Interface edits in a nanobody designed against yeast YOR238W

The starting design is a nanobody (VHH) modelled against a largely helical surface of YOR238W, an uncharacterized protein from Saccharomyces cerevisiae. All structures and binding effects here are computed, not measured, and may be mistaken.

Target sequence: MDEKVELILVPCHSIWKSSSHPSDNSVNLGQLPEYWHLAPFQYEGNDHLAFIKHGLTAIKLLLQRFDTATVIFSGSQTKKEAGAISEAQSYYFLFEKLIRYVMSNDNIDVPNFDNELRLLLKEVKNLLSSQNVNVDELFYGGSITTEEFSLDSFDNLIYSIYRFEEVNKKFPQKITIIGFAFKMPRFISCHAKAIDYPQSNITYIGIDPKPANYNQTQLSKYYDDLVQMEDKNALSLFSSDWYATKDRLLTKKRSRNPFNRTAPYAQNIFCKENGKRIEGIEDDEEYFETKIKCKMPWSSPRQ

Starting design: QLQLVESGGGLVQAGGSLRLSCTASGDDYAMGWFRQGPGKEREFVASISWSGGSTYYADSVKGRFTISRDNAKNTLYLQMNSLKSEDTAVYYCAAGEWYSDLSYDYWGKGTRVTVSS

Residues are numbered sequentially along each chain, not by an antibody scheme, and all edits are in the binder. Binder F34, F44 and Y56 cover a patch formed by target P40, Y43 and E44, while binder W98 lies against target F41, D225, L226 and M229. The binder's acidic D28, E97, D101 and D105 form salt bridges with target lysines and arginines.

The first variant, D27S with S54T, is predicted to leave binding about the same, so the start remains the working design. Position 27 has no stable target contact either way. Threonine at 54 stays against target E44 and also reaches Y214, without evident benefit.

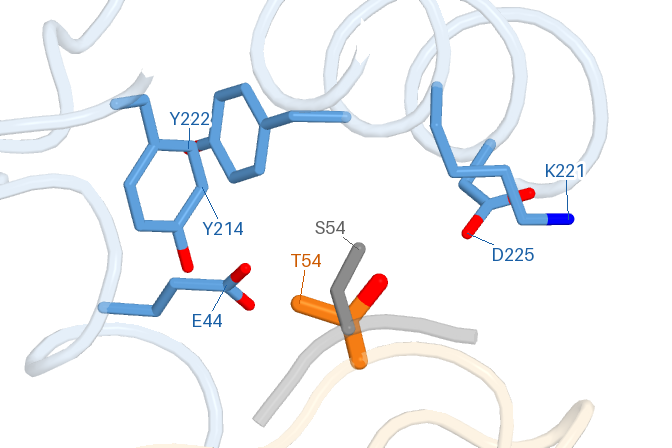
S54T beside target E44, Y214, Y222 and D225, with the old side chain gray, the new one orange and target residues blue. Each close-up shows one of several predicted models, with close polar atoms joined by dashes; only those that persist from model to model count as bonds in the text.

Pairing G26R with D27S makes little predicted difference, and neither is kept. The arginine brings a like charge near target R248 and finds no favorable partner.

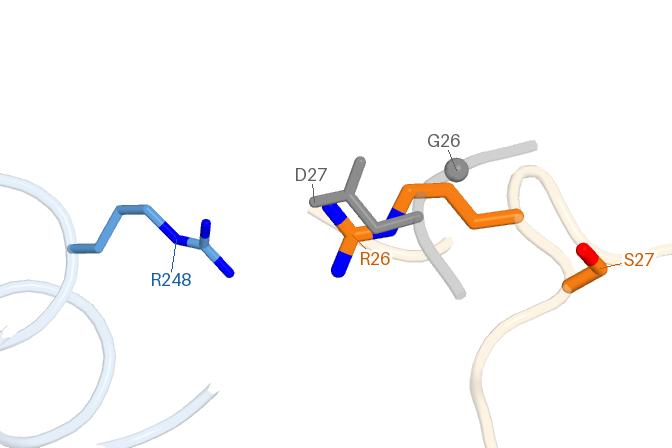
G26R and D27S, with target R248.

With D27S and A30T, predicted binding holds level and the working design stands. Threonine extends alanine's contact with target F41 to P40, so a slightly larger residue seems tolerated here.

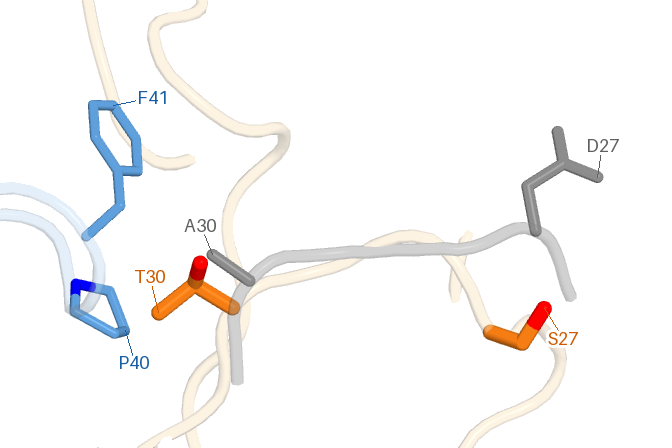
A30T and D27S, with target P40 and F41.

D27S with L102F is predicted to boost binding slightly, and both edits enter the working design. Leucine rests against target T78, L151 and R256; phenylalanine keeps R256 and otherwise meets D152, L249 and K252. The ring may suit the long aliphatic stems of these basic residues. It is the likelier contributor, since S27 makes no stable contact and appears in the earlier neutral variants.

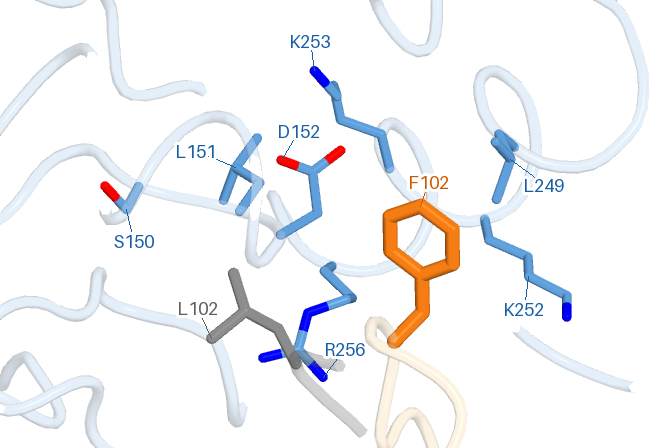
L102F among target L151, D152, L249, K252 and R256.

S54R and S103D together are predicted to boost binding and are carried forward. Serine at 54 hydrogen-bonds to target E44 and Y214, whereas arginine lies along Y222 and forms salt bridges with E44 and D225. A long, positive side chain plausibly suits this acidic site. Position 103 touches target F41 before and after, and its share of the gain is not isolated.

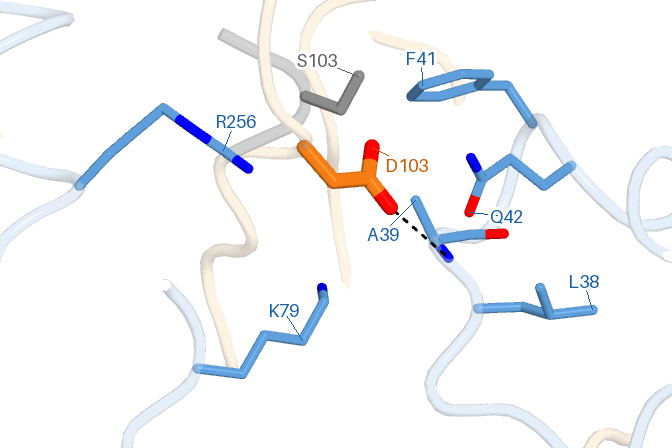
S103D near target A39, F41, K79 and R256.

The combination Y56D, W98F, S100D and F102L is predicted to diminish binding greatly and is dropped. Aspartate at 56 nearly loses the tyrosine's contact with target Y43 and E44, and puts an acid near an acid. Phenylalanine at 98 no longer reaches target D225, and leucine at 102 gives up target E87 and S150, which F102 touches in the working design. Binder D100 gains salt bridges to target K252 and R256, but the lost aromatic surface may outweigh them.

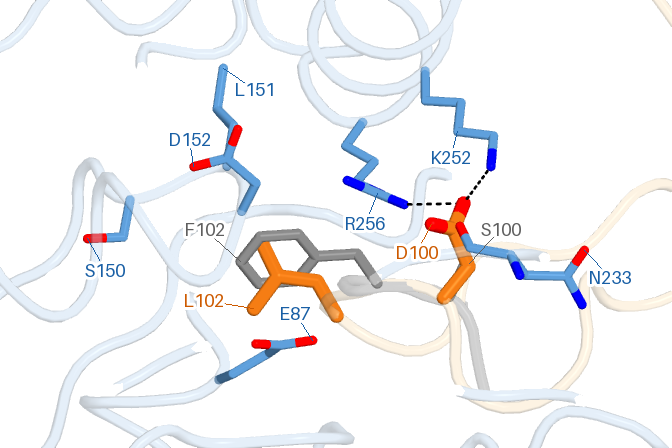
F102L and S100D, with target E87, S150, K252 and R256.

For Y99L, D101W, F102Y and D105M, the prediction is diminished binding, and the working design is retained. Binder Y99 sits among target F41, F182 and L226 and hydrogen-bonds to D47 and Y222; leucine instead lies by target A234, L249 and K252. Replacing the aspartates removes salt bridges to target R186 and K79. The pose shifts, and the new contacts of binder W101 and Y102 around target H13 apparently do not compensate.

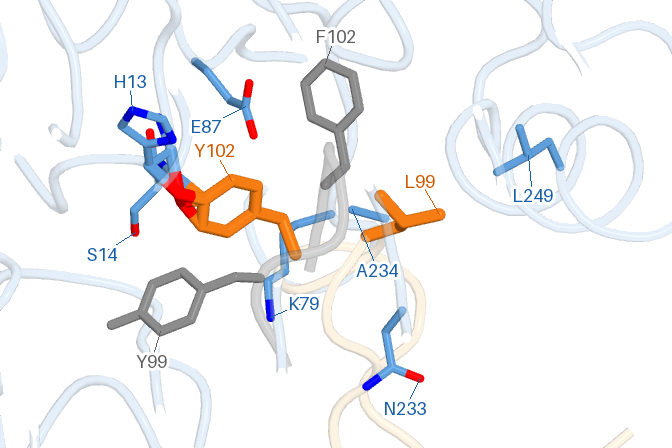
Y99L and F102Y near target H13, K79, A234 and L249, with the old binder laid onto the new pose.

A variant carrying S47Y, G96S, W98P, F102T and Y106V is predicted to boost binding slightly and becomes the working design. Tyrosine at 47 extends serine's contact with target P40 to F41 and E44, hydrogen-bonding to the latter, and serine at 96 settles against F41. Proline at 98 retains target F41 and M229 but loses D225 and L226. Threonine at 102 touches only target K252 and R256, and position 106 stays out of contact. The added ring at 47 may offset those lost at 98 and 102, though no edit is tested alone.

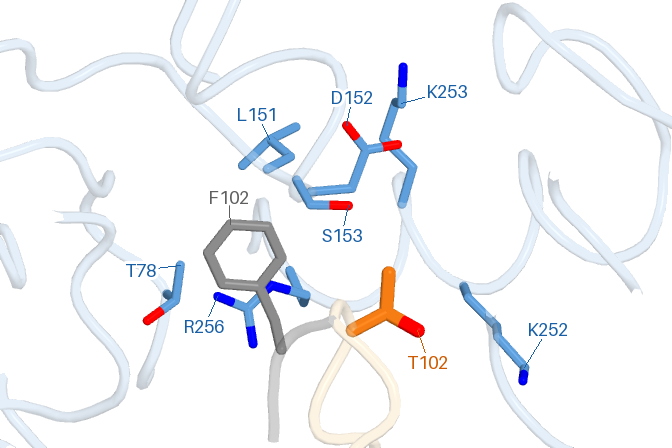
F102T with target L151, D152, K252 and R256.

M31W, G32V, Y99L and T102Y are predicted to diminish binding sharply, and none is adopted. Tryptophan at 31 finds no lasting contact, valine at 32 meets target P40, and tyrosine at 102 keeps threonine's partners. Leucine at 99 again leaves the site by target F41, F182 and L226 as the pose shifts. The repetition suggests that binder Y99 anchors the loop, although added bulk at 31 and 32 could also strain the nanobody.

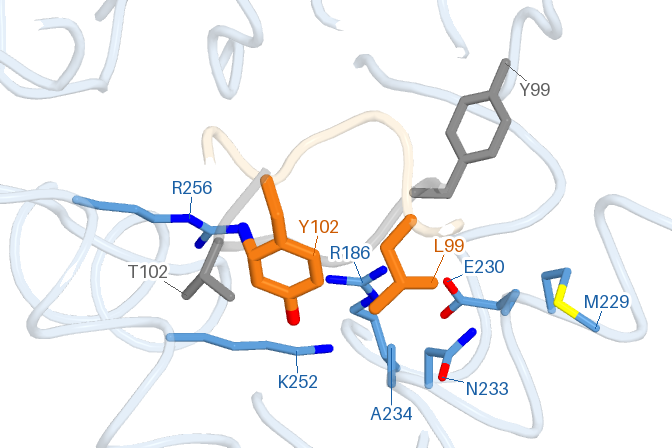
Y99L and T102Y beside target N233, A234, K252 and R256.

Introducing Y29F, R54S and V106Y is predicted to diminish binding, so the variant is set aside. Serine at 54 offers only a hydrogen bond to target E44 in place of the salt bridges to E44 and D225, and binder Y99 loses its bond to target D47. Positions 29 and 106 have no stable target contact, which points to the missing arginine as the probable cause.

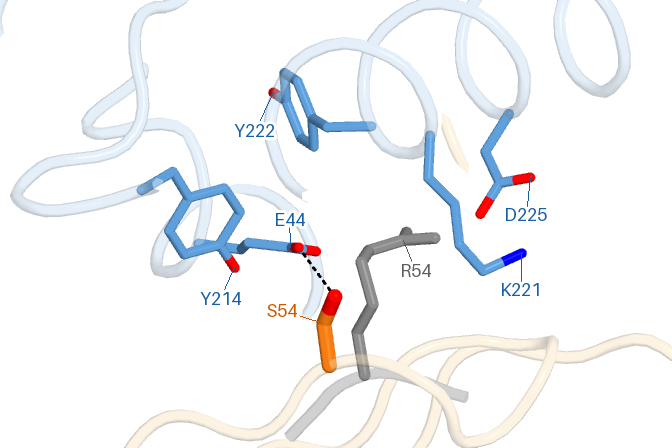
R54S with target E44, Y222 and D225.

S49H alone leaves predicted binding essentially unchanged and is not kept. Histidine gains a hydrogen bond to target D225, but binder R54 fits less closely against target E44 and Y222, so the effects may cancel.

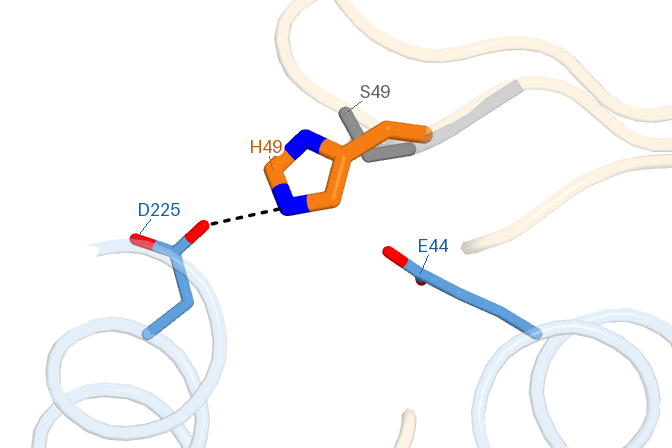
S49H beside target E44 and D225.

G53D, S96A, S100Q and Y104M are predicted to boost binding, and all join the working design. Where serine at 100 only grazes target N233 and K252, the longer glutamine rests against N233 and hydrogen-bonds to R186. Alanine at 96 keeps target F41, aspartate at 53 has no stable partner, and methionine at 104 loosens the contact with target S255. Binder Y99 gains target M229 but loses its hydrogen bonds to D47 and R186. These mixed changes do not single out a cause.

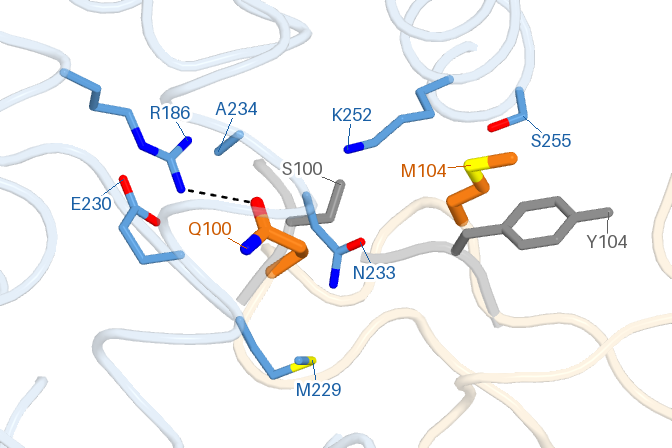
S100Q and Y104M near target R186, N233 and S255.

A30S with Q100S has no clear predicted effect, and the working design stays. Serine at 30 loosens contact with target F41, and serine at 100 loses the bond to target R186, while binder Y99 regains its bond to target D47, perhaps in compensation.

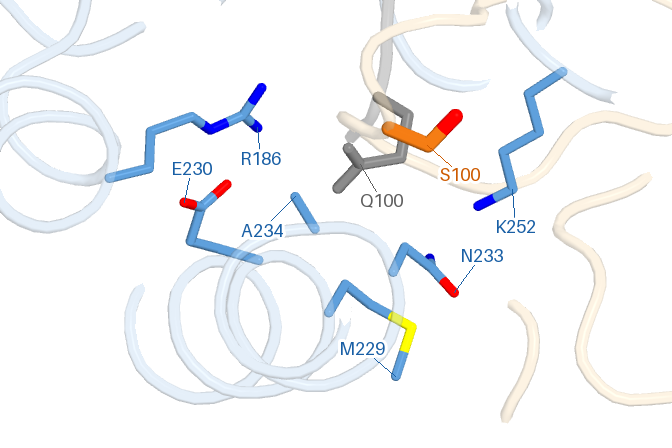
Q100S with target R186, N233 and K252.

Under D53E and Q100S, predicted binding is again about the same, and the edits are not retained. Glutamate at 53 just brushes target K221. Glutamine's bond to target R186 disappears, but the backbone of binder Y99 bonds there again. Both reversions suggest that Q100 alone does not account for the earlier gain.

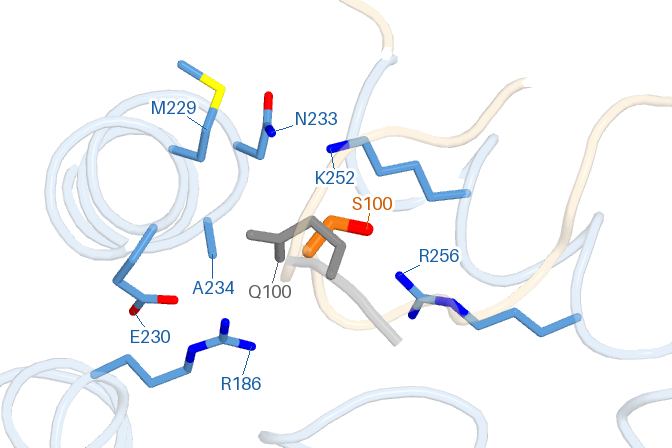
Q100S among target R186, N233, K252 and R256.

The best design overall carries D27S, S47Y, G53D, S54R, G96A, W98P, S100Q, L102T, S103D, Y104M and Y106V. Together these edits are predicted to boost binding greatly over the start, with moderate confidence in the modelled interface.

Final design: QLQLVESGGGLVQAGGSLRLSCTASGSDYAMGWFRQGPGKEREFVAYISWSGDRTYYADSVKGRFTISRDNAKNTLYLQMNSLKSEDTAVYYCAAAEPYQDTDMDVWGKGTRVTVSS

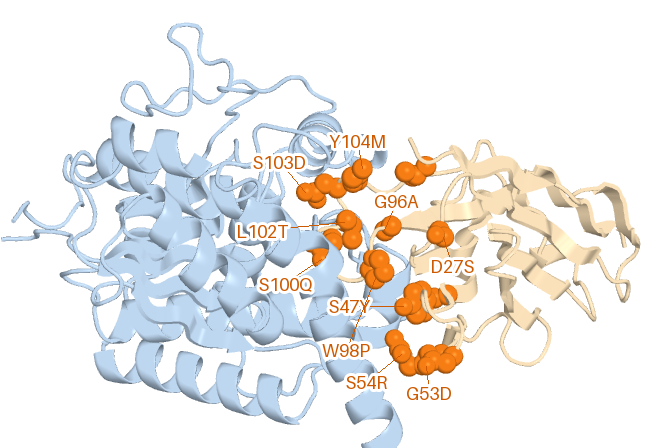
The final complex, with the target pale blue, the binder pale orange and side chains that differ from the start as orange spheres.

The predictions favor a binder that covers target P40, F41, Y43 and E44 with aromatic side chains, here F34, F44, Y47 and Y56, alongside small residues at binder positions 30 and 96. They also favor arginine at 54 to bridge target E44 and D225, and tyrosine at 99 against target F41, F182 and L226, with binder W50 and P98 covering target M229. Acidic residues at binder positions 28, 97, 101, 103 and 105 complement the target's lysines and arginines, while 100 accepts glutamine or serine and neither 98 nor 102 needs a ring. The predictions disfavor returning 54 to serine, leucine at 99, aspartate at 56, bulk at 31 and 32, and hydrophobic replacements at 101 and 105, although each of these warnings comes from variants with several edits.